Editing a nanobody against a Capnocytophaga helix-turn-helix protein

The surface covered by this nanobody is mostly helical and mixes charged with nonpolar side chains. It belongs to a DNA-binding helix-turn-helix protein from Capnocytophaga. All structures and binding outcomes here come from computation rather than measurement.

Target: MKKYTNLEEATEKVDSVLTKIRKLRLAQQLSCEQMGDILGVDTTTYRRIENGQHRLRVETLITIAKALGTTIYSLLEEPNISHTLAEG

Starting binder: QVQLQESGGGLVQAGGSLRLSCAASGSTSSIVTMDWDRQAPGKQRELVATIVDESNIEYADSVKGRFTISRDNAKNTVYLQMNSLKPEDTAVYYCNALVPIAPGYYLDYWGQGTQVTVSS

The predicted pose of the binder on its target:
């Protein structure tokens, strides 16, 4: 259980961020084509970024956050899981 | 602010069907999306279906044509109808909701999950 590497944990975090990006894009009714236009990439490249099939650079993440009207802090926020907090 | 409660999971034979429900309570008027995610043992969490409204729905490729997400606004409940189930659909299914809490700041709320087991 504790044999996961720091890279594996980071990869899981990135996948969580990409999922939140997809949810926010859909909530704003933005297409992958529109996101590609904002980022200066074609639609296929954006789709690959959102699906985790293309490297996500920090600059790209910042641009996506701005396009979606959010922040990288919000995208990195852990889900609200309060079931284990005994101390408050 | 938002509580989510999943139900409808269980054990089913391959080819069978299940219908999951997710009842939302609390500050539900602020929810912008409701989603079903799933996580199989040893695998990463996967977005299964997302609903914004009846015209804005997306599915993972692995479930298209077999799963249908729908929403009953009067009951603040989202459903996932799962047909033609396969063993690879075995997972814990989580309902989640995306809520804006400030300009540009969104929180995810998650239910406790409901187990779906598809036997071959």
């Amino acid at each position: 259980m504790k044999k996961y590497t720091n890279l594996e944990e980071a990869t899981e975090k990135v996948d969580s961020v990409l999922t939140k990006i997809r949810k926010l894009r859909l909530a704003q009714q933005l297409s992958c084509e529109q996101m590609g236009d904002i980022l200066g990439v074609d639609t296929t490249t954006y789709r690959r970024i959102e699906n985790g099939q293309h490297r996500l650079r920090v600059e790209t993440l910042i641009t996506i956050a701005k396009a979606l009207g959010t922040t990288i802090y919000s995208l990195l926020e852990e889900p609200n899981i309060s079931h284990t907090l005994a101390e408050g | 602010q938002v509580q989510l409660q999943e139900s409808g999971g269980g054990l089913v034979q391959a080819g069978g069907s299940l219908r999951l429900s997710c009842a939302a309570s609390g500050s539900t008027s602020s929810i912008v999306t409701m989603d079903w995610d799933r996580q199989a043992p040893g695998k990463q969490r996967e977005l299964v279906a997302t609903i914004v409204d009846e015209s804005n729905i997306e599915y993972a490729d692995s479930v298209k044509g077999r799963f249908t997400i729908s929403r009953d606004n009067a009951k603040n409940t989202v459903y996932l109808q799962m047909n033609s189930l396969k063993p690879e659909d075995t997972a814990v299914y989580y309902c989640n909701a995306l809520v804006p809490i400030a300009p540009g700041y969104y929180l995810d709320y998650w239910g406790q999950g409901t187990q779906v087991t598809v036997s071959s």

Numbering is sequential along each chain. Every variant is built on the best design so far, initially the starting binder.

1. Binder leucine 107, in CDR3, rests against target Glu77. Is predicted binding weaker or stronger with leucine 107 to lysine? Result: Neither, so leucine stays. Lysine finds no lasting partner, and neighboring contacts with target Tyr73, Pro79 and Asn80 disappear. Leucine's packing seems dispensable.

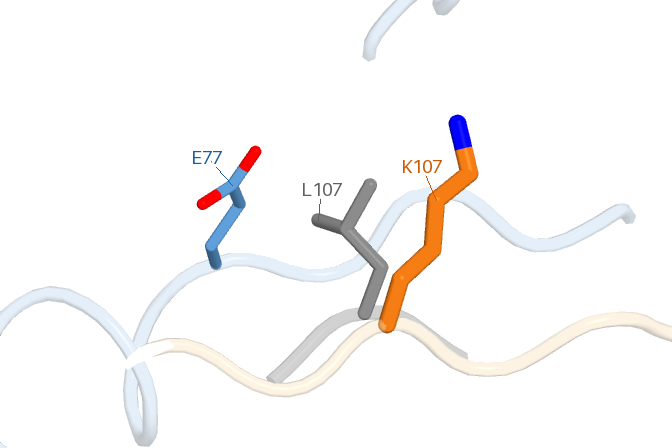
Leucine 107 to lysine near target Glu77, with the old side chain gray, the new one orange and target residues blue. Dashes in these pictures mark polar contacts in a single prediction; the discussion ignores those that don't recur across predictions.

2. Beside Leu107, binder Asp108 touches target Pro79 and forms a backbone hydrogen bond with Asn80. Do leucine 107 to aspartate and aspartate 108 to asparagine together at least match the best design so far? Result: No, the prediction falls short, with no reliable pose. Aspartate may repel target Glu77, though neither edit is isolated.

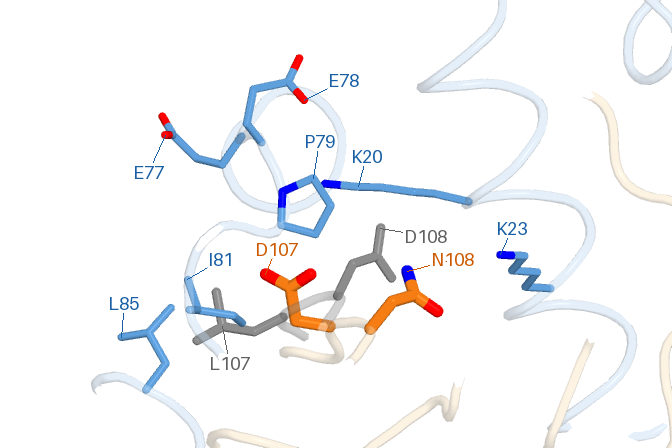
The edits at 107 and 108 near target Lys20, Lys23, Glu77 and Glu78.

3. Binder Asp35, in CDR1, forms a salt bridge with target Lys23. Where does aspartate 35 to asparagine land against the best design so far? Result: Far above it in the prediction, and the edit is kept. Asparagine still lies against Lys23. The binder shifts, bringing its Leu47 onto Lys23 and its Tyr59 backbone into a hydrogen bond with target Arg22. A neutral residue may allow better seating, outweighing the lost salt bridge.

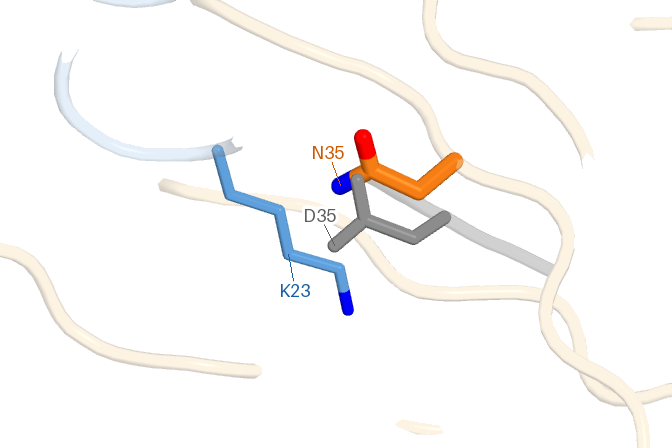
Aspartate 35 to asparagine beside target Lys23.

4. In CDR3, the Gly104 backbone hydrogen-bonds to target Thr70, Leu107 now lacks a stable partner, and Asp108 grazes target Pro79. Where does a variant with glycine 104 to leucine, leucine 107 to lysine and aspartate 108 to leucine stand? Result: Ahead in predicted binding, and all three carry forward. In a shifted pose, Leu104 keeps the hydrogen bond and covers target Gly69, Thr70 and Thr71. Leu108 meets target Lys20, Lys23 and Glu78, whose carbon stems offer nonpolar surface, while Lys107 only brushes Lys20. The added packing probably helps, but the credit cannot be divided.

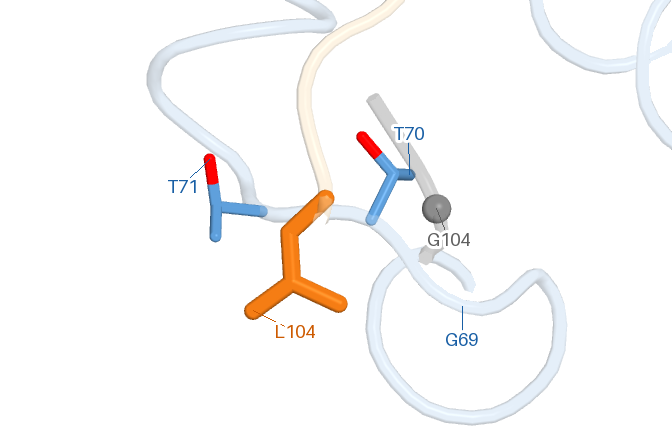
Glycine 104 to leucine near target Gly69, Thr70 and Thr71, with the old binder laid onto the new pose.

5. Binder Thr33, in CDR1, sits against target Ala27. Is predicted binding weaker or stronger with threonine 33 to tryptophan? Result: Much weaker, so threonine stays. No dependable pose emerges, probably because the large ring lacks room against the helix.

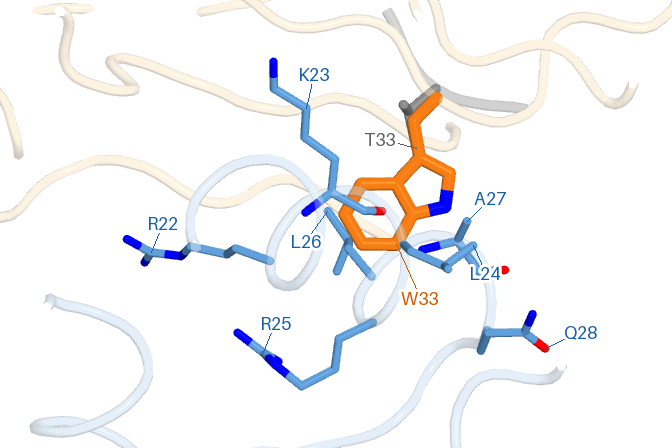
Threonine 33 to tryptophan, overlaid on the earlier pose near target Lys23, Leu26 and Ala27.

6. Neighboring binder Val32 also touches target Ala27. Does valine 32 to isoleucine at least match the best design so far? Result: Yes, the prediction matches it, and valine stays. Isoleucine makes the same contact, so its extra carbon apparently adds little.

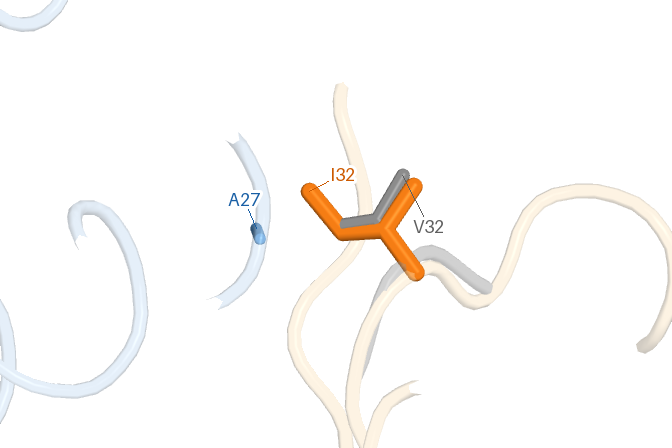
Valine 32 to isoleucine beside target Ala27.

7. In CDR3, Leu98 contacts target Lys23 and Leu24. Binder Tyr106 lies on target Leu24 and Thr70, with backbone hydrogen bonds to Lys20 and Ser74. Where do leucine 98 to methionine and tyrosine 106 to glycine land together? Result: Far below the best design so far, with no convincing predicted pose, and both are dropped. Losing the ring plausibly leaves a gap, although methionine may contribute.

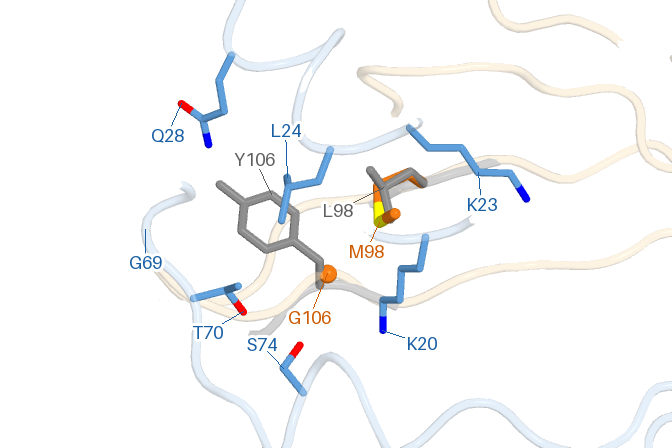
The edits at 98 and 106, overlaid on the earlier pose near target Lys23, Leu24 and Thr70.

8. Binder Leu98 still rests on target Lys23 and Leu24. Where does leucine 98 to valine stand? Result: Far behind in the prediction, so leucine stays. The pose becomes uncertain. Valine is also nonpolar, but may be too short to reach Leu24.

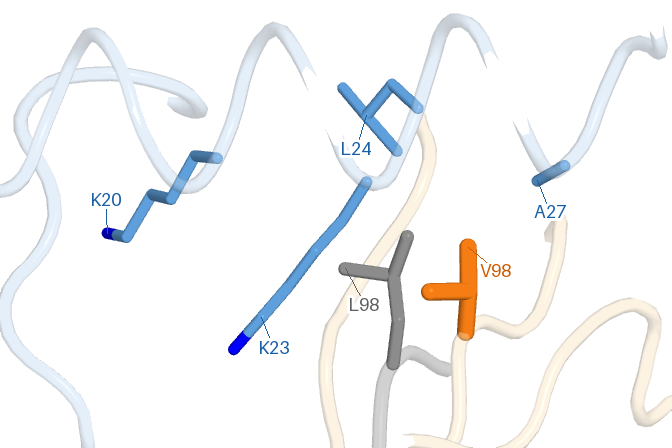
Leucine 98 to valine near target Lys23, Leu24 and Ala27.

9. Binder Tyr106 spans target Leu24 and Thr70. Is predicted binding weaker or stronger with tyrosine 106 to tryptophan? Result: Neither, and tyrosine remains. Tryptophan holds on to target Lys20 and Leu24, loses Thr70 and Ser74, and reaches Ala27. Either aromatic ring seems able to fill this space.

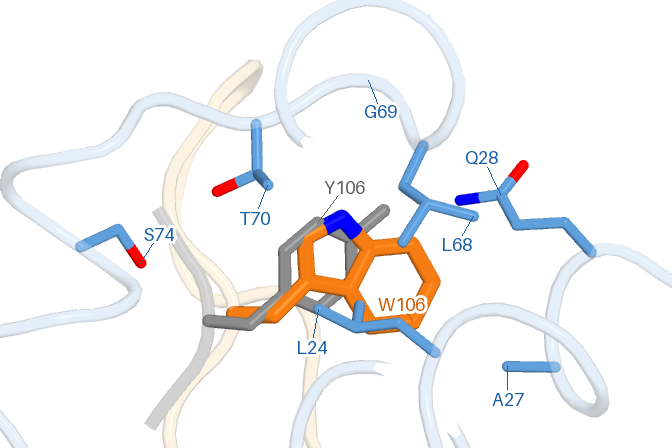
Tyrosine 106 to tryptophan among target Leu24, Ala27, Thr70 and Ser74.

10. Binder Thr33 touches target Ala27, while Tyr105, in CDR3, contacts target Ser74 and hydrogen-bonds to Glu77. Do threonine 33 to alanine and tyrosine 105 to arginine together at least match the best design so far? Result: Yes, the prediction surpasses it, and both are kept. Arginine forms a salt bridge with Glu77, alanine only skims Ala27, and binder Gln44 gains a hydrogen bond to target Asp15. The charge pair is a plausible cause, though it is not tested alone.

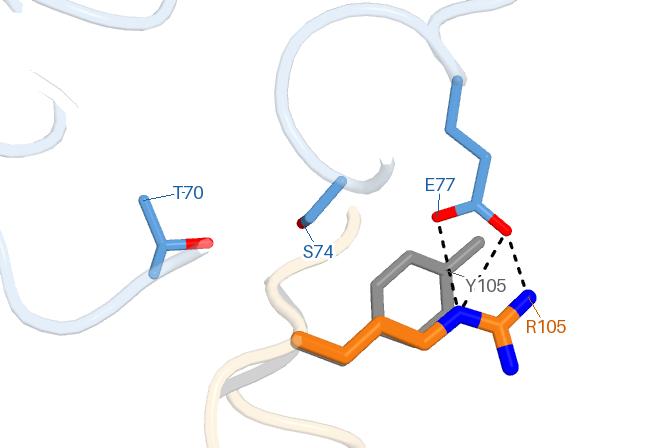
Tyrosine 105 to arginine near target Ser74 and Glu77.

11. Binder Val32 now grazes target Ala27, Leu98 touches target Leu24, and Leu108 covers target Lys20, Lys23 and Glu78. Where do valine 32 to arginine, leucine 98 to phenylalanine and leucine 108 to asparagine land together? Result: Far below the best design so far in the prediction, and none is kept. No trustworthy pose appears. Crowding at 98 or lost packing at 108 could be responsible, as could the new charge.

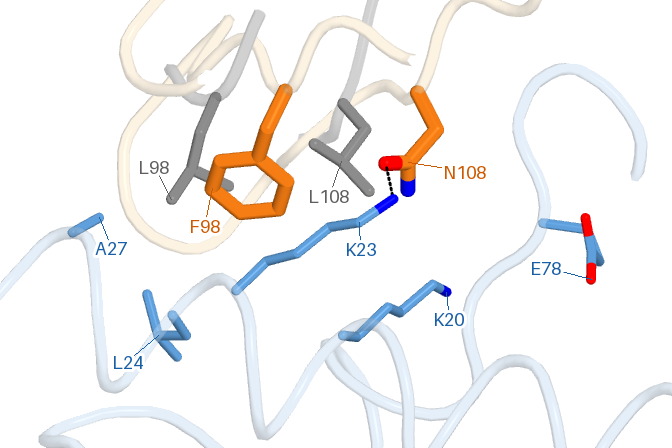
The edits at 98 and 108 near target Lys20, Lys23, Leu24 and Glu78.

12. Binder Leu98 meets target Leu24, whereas Tyr109, in CDR3, has no consistent target contact. Where does a variant with leucine 98 to methionine and tyrosine 109 to asparagine stand? Result: Far behind, without a reliable predicted pose, and it is discarded. The contacts do not explain this, though Tyr109 might support the loop's shape.

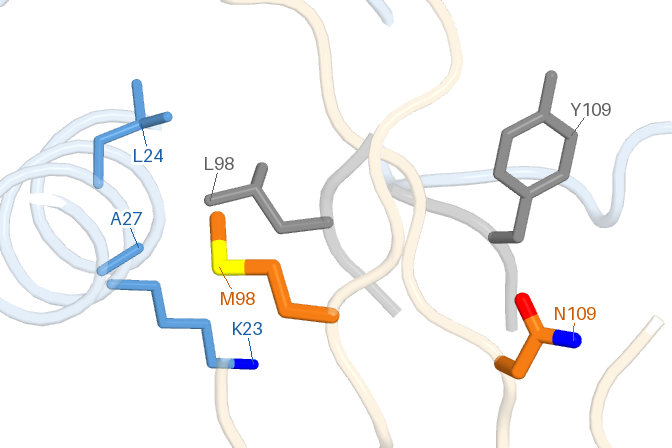
The edits at 98 and 109 near target Lys23, Leu24 and Ala27.

13. Binder Asn35 lies against target Lys23, and Leu98 against target Leu24. Is predicted binding weaker or stronger with asparagine 35 to phenylalanine and leucine 98 to methionine? Result: Neither, so the best design so far stands. The binder shifts, both new residues touch Lys23, and methionine retains Leu24. Binder Lys107 gains a salt bridge with target Glu77, while the hydrogen bond to target Asp15 disappears. Methionine is tolerated here, perhaps with help from phenylalanine.

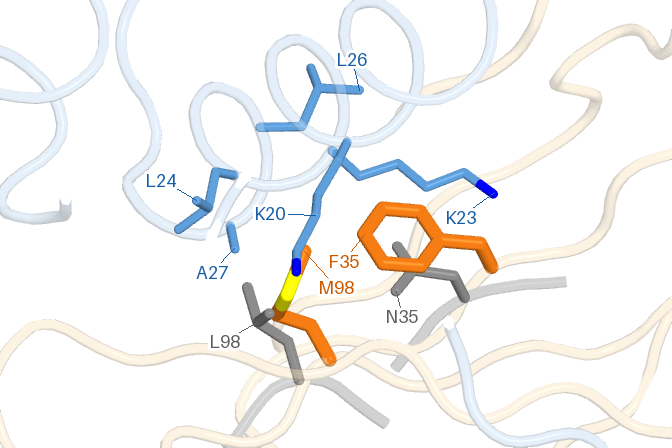
The edits at 35 and 98 near target Lys23 and Leu24.

14. Binder Leu98 makes a nonpolar contact with target Leu24. Does leucine 98 to glutamate at least match the best design so far? Result: No, the prediction falls far short, and leucine stays. No clear pose forms. Burying a charge against Leu24 is probably costly, even with target Lys23 nearby.

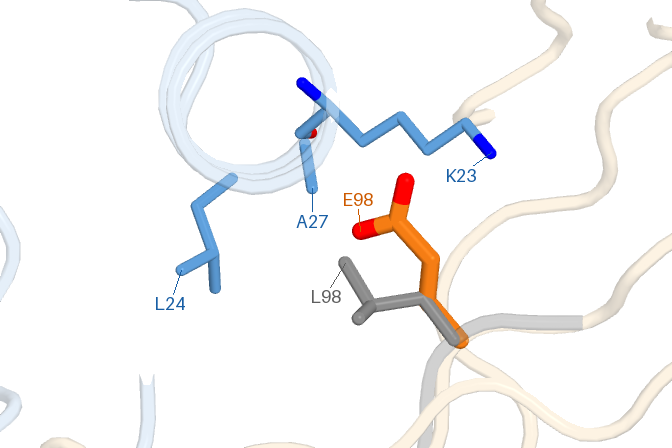
Leucine 98 to glutamate, overlaid on the earlier pose near target Lys23 and Leu24.

15. In CDR2, Thr50 touches target Leu26 and Val52 touches target Ala27. Binder Leu104 covers target Gly69 through Thr71. Where do threonine 50 to valine, valine 52 to alanine and leucine 104 to phenylalanine land together? Result: Far below the best design so far in the prediction, and all are dropped. Both CDR2 residues add contacts, but phenylalanine retains only the backbone hydrogen bond to Thr70. The pose shifts, breaking the salt bridge between binder Asp37 and target Lys23. These losses may outweigh the gains.

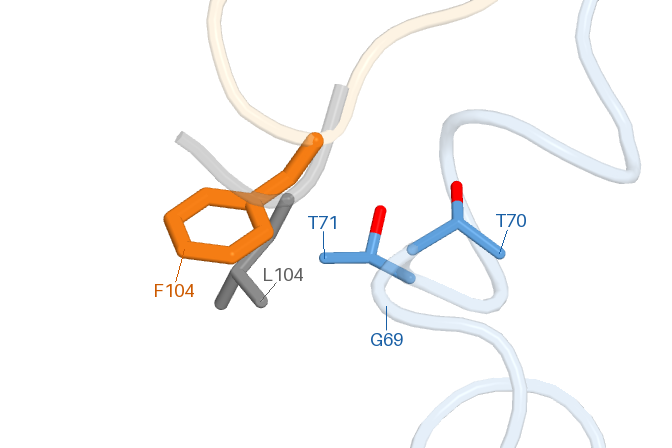
Leucine 104 to phenylalanine near target Gly69, Thr70 and Thr71.

16. Binder Asp53, in CDR2, brushes target Gln29, Arg105 pairs with target Glu77, and Lys107 grazes target Glu78. Where does a variant with aspartate 53 to histidine, arginine 105 to leucine and lysine 107 to leucine stand? Result: Far behind in predicted binding, and it is set aside. Histidine finds no stable partner, Leu105 meets target Tyr73 and Ser74, and Leu107 touches Glu77. Removing both positive charges beside the glutamates is the likeliest cost.

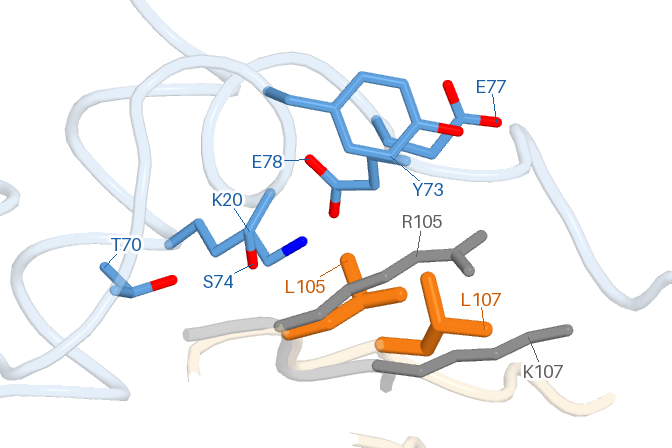
The edits at 105 and 107 near target Tyr73, Ser74, Glu77 and Glu78.

17. The ring of binder Tyr106 covers target Leu24 and Thr70. Is predicted binding weaker or stronger with tyrosine 106 to leucine? Result: Much weaker, with no credible pose, so tyrosine stays. Since tryptophan is tolerated, the site seems to need a broad ring rather than just a nonpolar side chain.

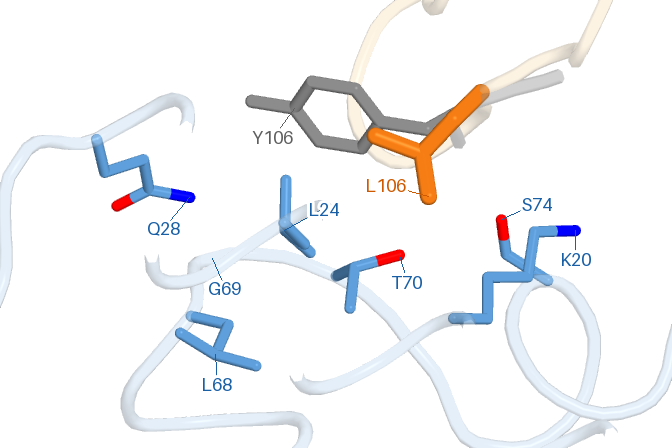
Tyrosine 106 to leucine among target Lys20, Leu24, Thr70 and Ser74.

18. Binder Leu104 covers target Gly69 through Thr71, Arg105 pairs with target Glu77, and Leu108 contacts target Lys20, Lys23 and Glu78. Do leucine 104 to glycine, arginine 105 to tyrosine and leucine 108 to aspartate together at least match the best design so far? Result: No, the prediction falls far short, and none is kept. Glycine retains only its backbone hydrogen bond, and tyrosine touches target Ser74 without engaging Glu77. Aspartate forms salt bridges with both lysines, but these apparently cannot offset the combined losses.

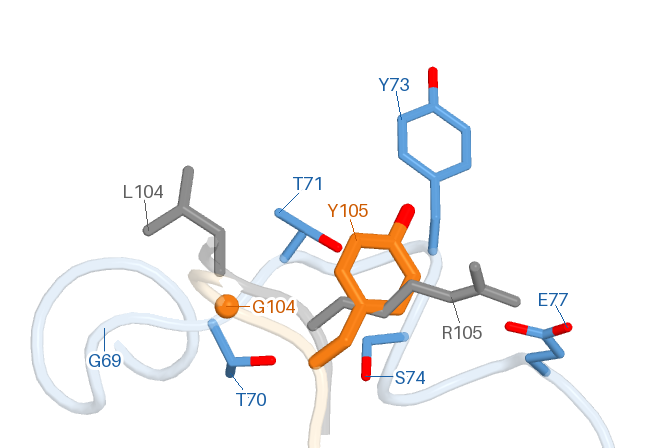
The edits at 104 and 105 near target Thr70, Ser74 and Glu77.

The best design overall is variant 10, which differs from the start by Ala33, Asn35, Leu104, Arg105, Lys107 and Leu108. Its predicted binding is far better than the starting binder's, with moderate confidence in the modelled interface.

Final binder: QVQLQESGGGLVQAGGSLRLSCAASGSTSSIVAMNWDRQAPGKQRELVATIVDESNIEYADSVKGRFTISRDNAKNTVYLQMNSLKPEDTAVYYCNALVPIAPLRYKLYWGQGTQVTVSS

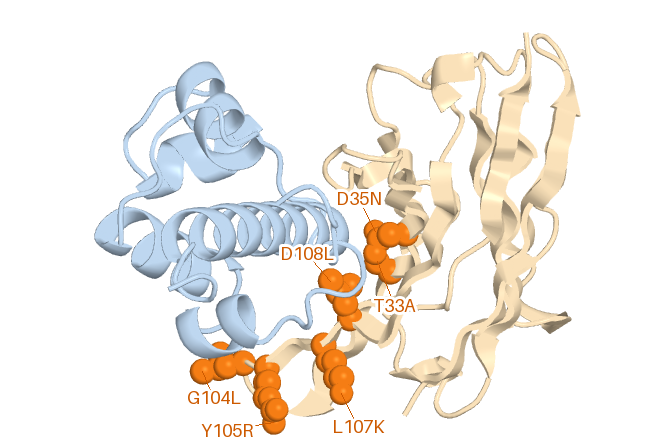
The final complex, with the target pale blue, the binder pale orange and changed side chains as orange spheres.

The predictions favor an interface carried largely by CDR3, with leucine at binder position 98 and an aromatic ring at 106, both against target Leu24. They also favor a neutral residue at 35 beside target Lys23, which binder Asp37 and Asn96 engage with polar contacts. With support only from combined edits, they favor leucine at 104 over target Gly69 through Thr71, arginine at 105 facing target Glu77, and leucine at 108 along target Lys20 and Lys23. They argue against great bulk at 33, a shorter or acidic residue at 98, removing the ring at 106, and assuming that every target lysine needs another acidic partner.